# A nanobody against a bacterial transcriptional activator domain

A tryptophan sat on a helix of the target, among leucines, an alanine and a phenylalanine, with charged side chains around them. This was the site faced by a nanobody designed against a bacterial transcriptional activator domain-containing protein from Streptomycetaceae.

Target sequence: MALGDAGAAIDTARPLLRRRIPAPERQAALWVDLARAFNQQGKLSEGYRALRIAERHAAEDIRRRPDIRELVADMAARDRRGALPGLRQFSRELGVRP

Starting nanobody: QVQLQESGGGLVQAGGSLRLSCAGSGRLTSSYVIAWFRQAPGKEREFVSSIDLSDDFTVYRDSVKGRFTIARDNAANAVYLQMNSLKPEDTAVYYCAAPDMESGGAYWGQGTQVTVSS

Predicted complex (target, then binder):
């Protein structure tokens, strides 16, 4: 989204990107950013919860993105003790290798 | 219901400091994570720092670690971002957000401009 949401002050990049990102996908992006931040600092439970919140906002977007599959793979690799069974189930749903 | 207001942005020379504040109009309860994001012209928005209000756990983007500090100010119902050793690469509009880990919703501020001249 360009600066100045009401009436878009730009912009050279917009003509080819006609599709507006719906508010649910914008909200999901916030939660993905948080999931990455928590995961990088070893707070796997919080990271996983943030990721499921992102999915709740925009499930189809979250479930099909390659970068989300990569994030889930990294989180699953960090959960060596299997303390987060929901994460393992989610990883399988996305077709992510352990 | 929470409304967020950023303040503290401005123009500063490289090596200088600024302190941003994210003040809530409603109570910032322990279920919130307060996060700072920034967006420079022509770039995607990026995460800068966050503080989990339940336990004060902080996270920083690698490129700001050691230079920026996030902390809460309960008396002012606010979170601040102390930005030291600023670089021109830190130039951006800085936004605060209050994702609520219980509800899964979030509130956003309007943004404050930070410009670091060389």
């Amino acid at each position: 989204m360009a600066l100045g949401d009401a009436g878009a002050a730009i912009d050279t990049a917009r003509p080819l990107l006609r599709r507006r990102i719906p508010a649910p996908e914008r909200q999901a992006a916030l939660w993905v950013d948080l999931a990455r931040a928590f995961n990088q600092q070893g707070k796997l439970s919080e990271g996983y919860r943030a990721l499921r919140i992102a999915e709740r906002h925009a499930a189809e977007d979250i479930r099909r993105r390659p970068d989300i599959r990569e994030l889930v793979a990294d989180m699953a690799a960090r959960d060596r003790r299997g303390a987060l069974p929901g994460l393992r189930q989610f990883s399988r749903e996305l077709g992510v290798r352990p | 219901q929470v409304q967020l207001q950023e303040s503290g942005g401005g123009l500063v020379q490289a090596g200088g400091s600024l302190r941003l504040s994210c003040a809530g109009s409603g109570r910032l309860t322990s279920s919130y994570v307060i996060a700072w994001f920034r967006q420079a012209p022509g770039k995607e928005r990026e995460f800068v720092s966050s503080i989990d209000l339940s336990d004060d756990f902080t996270v920083y983007r690698d490129s700001v670690k050691g230079r920026f500090t996030i902390a809460r100010d309960n008396a002012a119902n606010a979170v601040y971002l102390q930005m030291n050793s600023l670089k021109p690469e830190d130039t951006a509009v800085y936004y605060c957000a209050a994702p609520d880990m219980e509800s899964g919703g979030a509130y956003w501020g309007q943004g404050t401009q930070v410009t670091v001249s060389s």

Every structure, and every verdict on whether binding rose, fell or held, came from computation rather than measurement. All substitutions were in the nanobody, numbered sequentially along its chain rather than by an antibody scheme.

At the start, the nanobody's CDR3 loop covered the target's Leu30, Trp31 and Leu34, while CDR2 met the target's Ala37, Gln41 and Lys43. The framework added hydrophobic contacts and a salt bridge from its Arg45 to the target's Asp33.

## 1. Position 52

Changing aspartate 52 to serine, in CDR2, made predicted binding stronger. Both residues only grazed the target's Phe38, but the pose shifted, bringing the nanobody's Met101 against the target's Glu46 and its Trp108 against the target's Pro22. Removing a charge beside an aromatic ring may have helped. This became the running best.

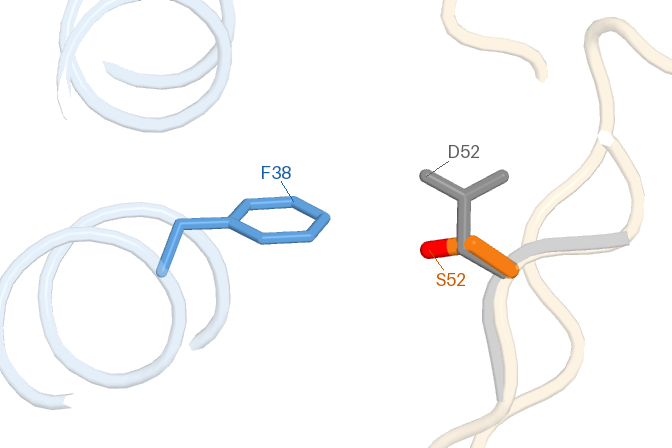
Aspartate 52 to serine near Phe38, with the old binder laid onto the new pose, the old side chain gray, the new orange and target residues blue. Each close-up shows one of several predicted models, with close polar atoms joined by dashes; the discussion ignores those that don't recur across predictions.

## 2. Position 101

Methionine 101 to isoleucine, in CDR3, was computed to be strongly unfavorable. Methionine had lain against the target's Trp31, Phe38, Glu46 and Arg49, whereas the variant could not be placed reliably. A slender, flexible chain probably fitted where a branched one could not.

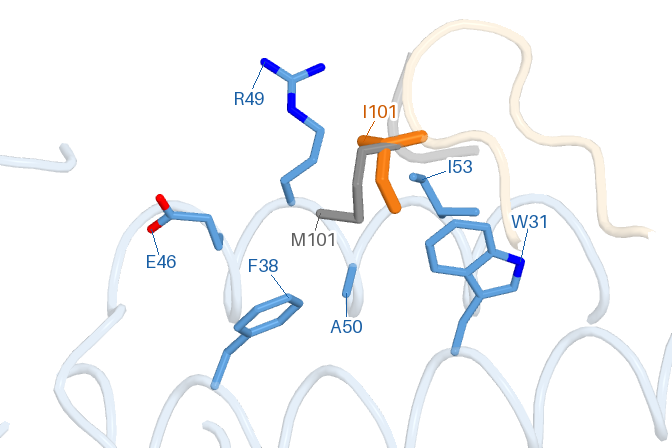
Methionine 101 to isoleucine, laid onto the earlier pose, among the target's Trp31, Phe38, Glu46 and Arg49.

## 3. Position 106

Alanine 106 to serine, in CDR3, left predicted binding essentially unchanged. Alanine had brushed the target's Gln27 and Leu30, and serine hydrogen-bonded to Gln27 in a shifted pose. That bond may merely have replaced bonds to water. Alanine stayed.

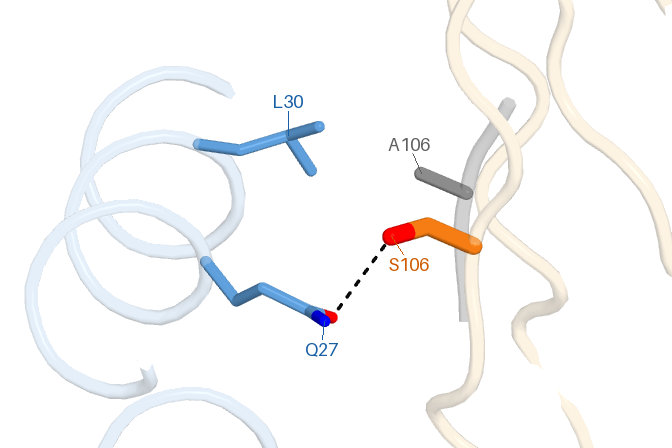
Alanine 106 to serine beside the target's Gln27 and Leu30.

## 4. Positions 33 and 52

With valine 33 to tryptophan in CDR1 and serine 52 to phenylalanine in CDR2, the design was far less likely to bind, by the model. Both original residues had lightly touched the target's Phe38, and the valine also its Leu34. No dependable pose emerged, perhaps because one or both rings lacked room.

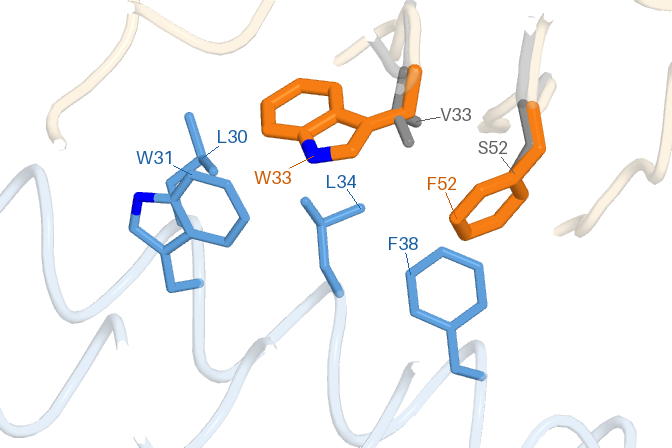
Valine 33 to tryptophan and serine 52 to phenylalanine, laid onto the earlier pose, near the target's Leu34 and Phe38.

## 5. Position 55

Aspartate 55 to isoleucine, in CDR2, gave much weaker predicted binding. The salt bridge to the target's Lys43 vanished, and isoleucine found no lasting partner. The pose moved, undoing the contacts gained in the first design. This edge of the site seemed ill suited to a hydrophobic residue.

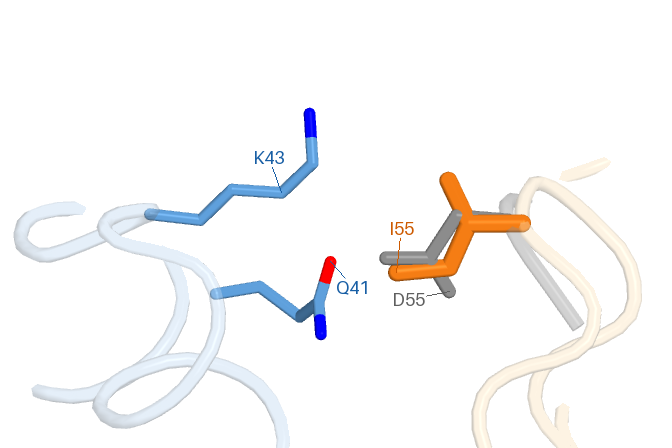
Aspartate 55 to isoleucine near the target's Gln41 and Lys43, with the old binder laid onto the new pose.

## 6. Position 50

Serine 50 to tyrosine, in CDR2, was inferior by the score. Serine had scarcely reached the target's Leu34, while tyrosine pressed against Leu34, Ala37 and Phe38. However, the pose shifted and the nanobody's Phe47 lost the target's Ala37, suggesting that the ring displaced existing packing.

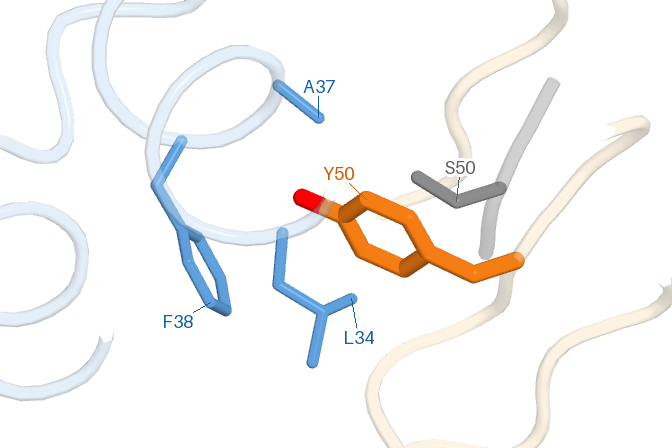
Serine 50 to tyrosine by the target's Leu34, Ala37 and Phe38.

## 7. Position 57

Phenylalanine 57 to glutamate, in CDR2, was computed to be roughly neutral. The pose adjusted, and packing against the target's Gln41 and Lys43 gave way to a salt bridge with Lys43. Lysine offers both a hydrocarbon stem and a charged tip, which may explain the even trade. Phenylalanine stayed.

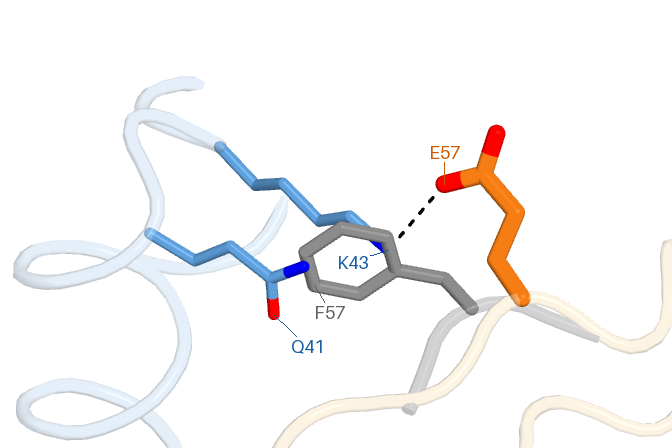
Phenylalanine 57 to glutamate beside the target's Gln41 and Lys43.

## 8. Position 105

Glycine 105 to asparagine, in CDR3, was superior by the score. Glycine had skimmed the target's Trp31, and asparagine only lightly touched Gln27, Trp31 and His57. In the shifted pose, though, the nanobody's Ala106 gained a backbone hydrogen bond to the target's Gln27 and packing against its Leu30. The benefit plausibly came through loop shape, and the substitution joined the running best.

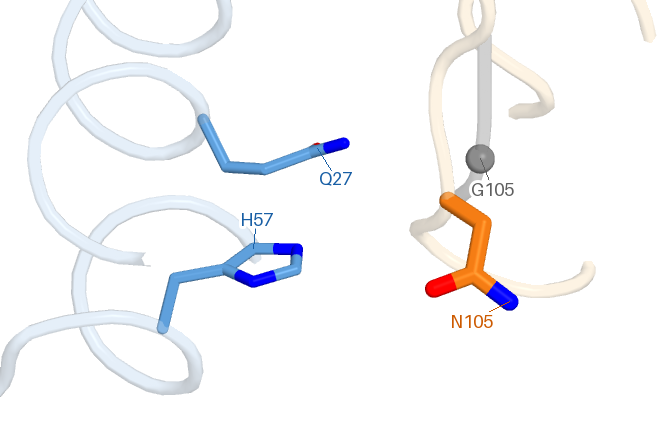
Glycine 105 to asparagine near the target's Gln27 and His57.

## 9. Positions 57 and 103

Phenylalanine 57 to asparagine in CDR2, with serine 103 to tryptophan in CDR3, weakened predicted binding. Asparagine kept the target's Lys43 but lost Gln41, and tryptophan lacked serine's backbone hydrogen bond to the target's Arg56. The pose moved, and the nanobody's Ala106 left the target's Leu30. Either substitution could have been responsible.

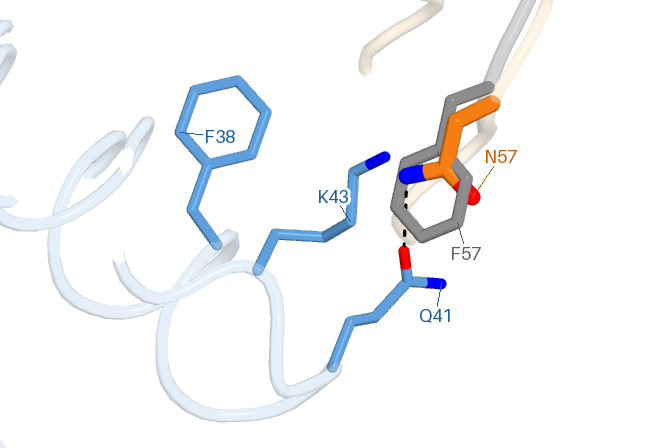
Phenylalanine 57 to asparagine near the target's Phe38, Gln41 and Lys43.

## 10. Position 107

After tyrosine 107 to arginine, in CDR3, the design was about as likely to bind, by the model. Tyrosine had hardly touched the target's Arg20, and arginine made no consistent contact, although a shift brought the nanobody's Trp108 against the target's Arg26. The position appeared peripheral, and tyrosine stayed.

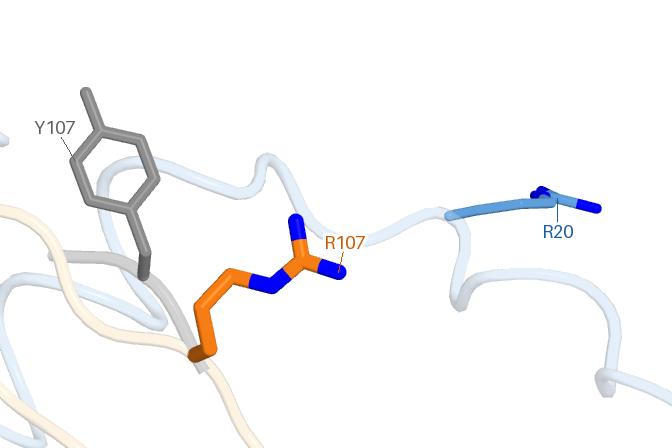
Tyrosine 107 to arginine near the target's Arg20.

## 11. Positions 59 and 99

Valine 59 to isoleucine in CDR2, with proline 99 to leucine in CDR3, was computed to be favorable. Isoleucine kept the target's Ala37 and Gln41 and added Phe38, while leucine, like proline, covered Leu30, Trp31 and Leu34. The nanobody's Asp55 lost its salt bridge, and its Ala106 slipped off the target's Leu30. Fuller hydrophobic packing may have outweighed those losses, though neither substitution was tested alone. Both entered the running best.

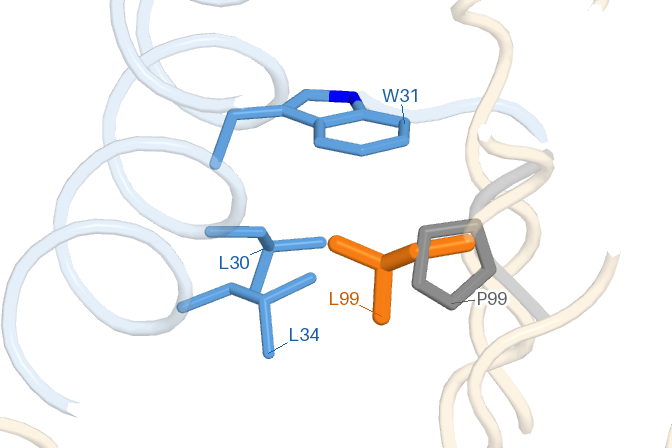
Proline 99 to leucine against the target's Leu30, Trp31 and Leu34.

## 12. Positions 99 and 105

Leucine 99 to proline and asparagine 105 to glycine, both CDR3 reversions, made predicted binding weaker. Proline held only the target's Trp31, and glycine merely brushed its Arg56. The nanobody's Val33 left the target's Leu34, and backbone hydrogen bonds to the target's Arg49 and Gln27 disappeared. The Asp55 salt bridge returned but apparently could not compensate for a less well seated loop.

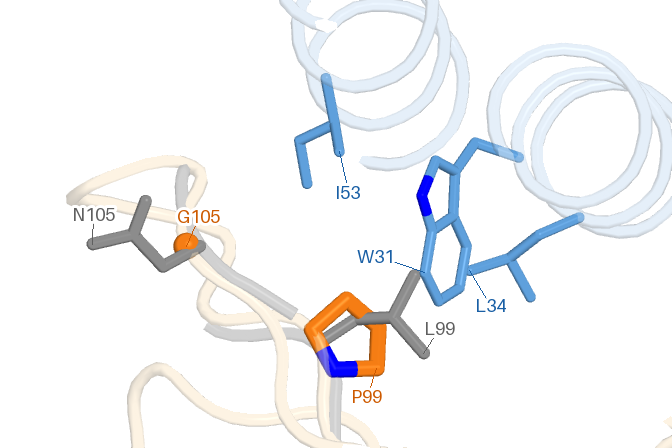
Leucine 99 to proline and asparagine 105 to glycine near the target's Trp31, Leu34 and Ile53, with the old binder laid onto the new pose.

## 13. Positions 57 and 59

Phenylalanine 57 to leucine and isoleucine 59 to threonine, both in CDR2, proved inferior by the score. Leucine kept the target's Lys43 and exchanged Gln41 for Phe38, while threonine kept Ala37 and Gln41 but lost Phe38. Together, the smaller side chains probably covered this patch less well.

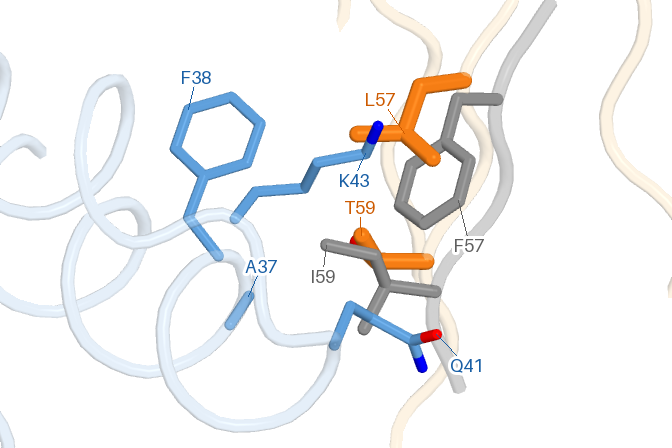
Phenylalanine 57 to leucine and isoleucine 59 to threonine by the target's Ala37, Phe38, Gln41 and Lys43.

## 14. Positions 59 and 106

Isoleucine 59 to leucine in CDR2, with alanine 106 to valine in CDR3, was computed to be very unfavorable. Leucine kept isoleucine's partners, while valine met the target's Trp31 and lacked alanine's backbone bond to Gln27. The pose shifted, costing packing on the target's Asp33 and Leu34 and the backbone bond to its Arg49. The nanobody's Phe57 gained the target's Phe38, and its Asp55 regained Lys43 but approached the like-charged Glu46. Either substitution might have forced the rearrangement.

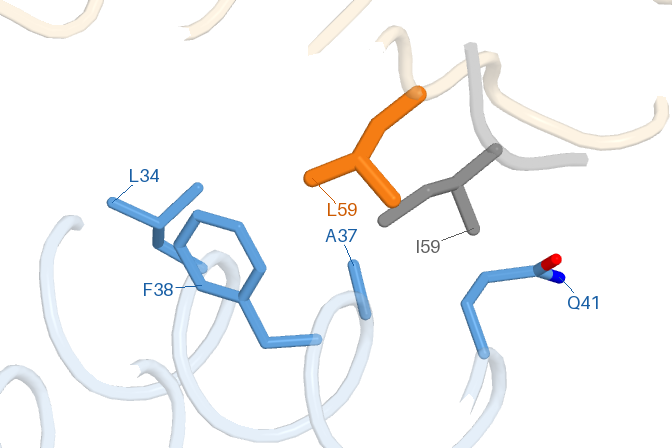
Isoleucine 59 to leucine among the target's Leu34, Ala37, Phe38 and Gln41.

## 15. Position 103

Serine 103 to arginine, in CDR3, made little difference to predicted binding. Serine by then only grazed the target's Arg56, and arginine found no stable partner. The nanobody's Met101 gained the target's Phe38, while its Gly104 lost a backbone bond to the target's Trp31, perhaps an even exchange. Serine stayed.

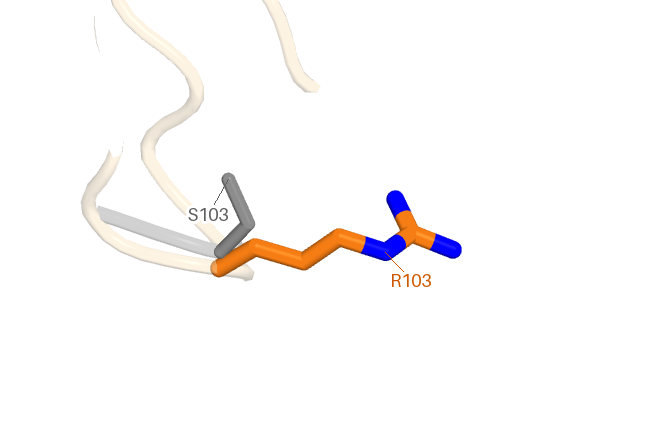
Serine 103 to arginine, with no target residue close enough to be drawn.

## 16. Positions 55 and 99

Aspartate 55 to tyrosine in CDR2, with leucine 99 to glutamate in CDR3, left the design much less likely to bind, by the model. Aspartate had only skimmed the target's Lys43, whereas leucine had covered Leu30, Trp31 and Leu34. No credible pose was found. Burying a charge on that hydrophobic patch was a plausible cause, though tyrosine may have contributed.

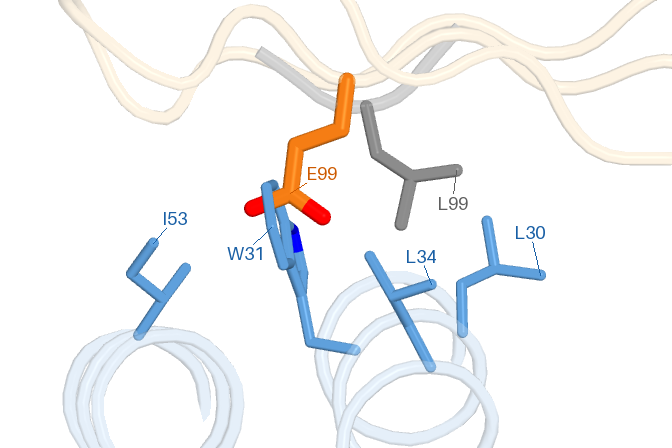
Leucine 99 to glutamate, laid onto the earlier pose, near the target's Leu30, Trp31, Leu34 and Ile53.

## What this target wanted

Design 11 was the overall best, carrying Ser52, Ile59, Leu99 and Asn105. Its interface was modelled with confidence, and its predicted binding was far stronger than the starting nanobody's.

Final nanobody: QVQLQESGGGLVQAGGSLRLSCAGSGRLTSSYVIAWFRQAPGKEREFVSSISLSDDFTIYRDSVKGRFTIARDNAANAVYLQMNSLKPEDTAVYYCAALDMESGNAYWGQGTQVTVSS

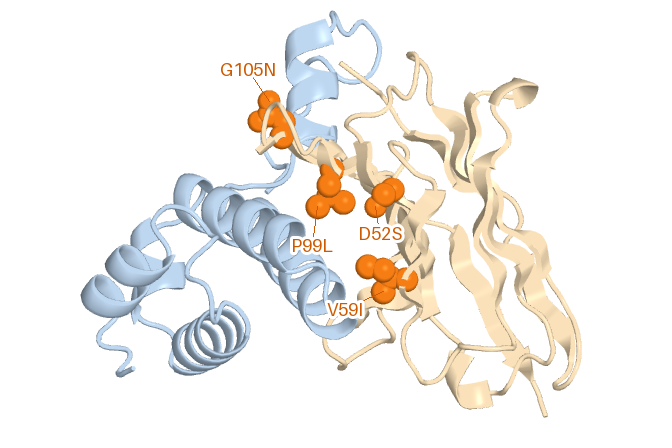
The final complex, with the target pale blue, the binder pale orange and the side chains that differ from the start as orange spheres.

The predictions favored well-fitted hydrophobic side chains on the nanobody: leucine at 99 over the target's Leu30, Trp31 and Leu34, flexible methionine at 101 beside Trp31 and Arg49, and isoleucine at 59 over Ala37 and Phe38. The framework's Phe37, Phe47 and Trp108 extended that surface, and its Arg45 paired with the target's Asp33.

They also favored small residues at nanobody positions 50 and 52 and asparagine at 105, in a loop whose backbone bonded to the target's Gln27, Trp31, Arg49 and His57. Position 57 accepted phenylalanine or glutamate beside the target's Lys43, and positions 103 and 107 tolerated arginine. Aspartate remained the safest choice at 55, although its salt bridge was dispensable.

The predictions argued against isoleucine at 55 or 101 and tyrosine at 50. Less certainly, because these came in paired substitutions, they argued against large rings at 33 and 52, a charge at 99, and leucine at 59 combined with valine at 106.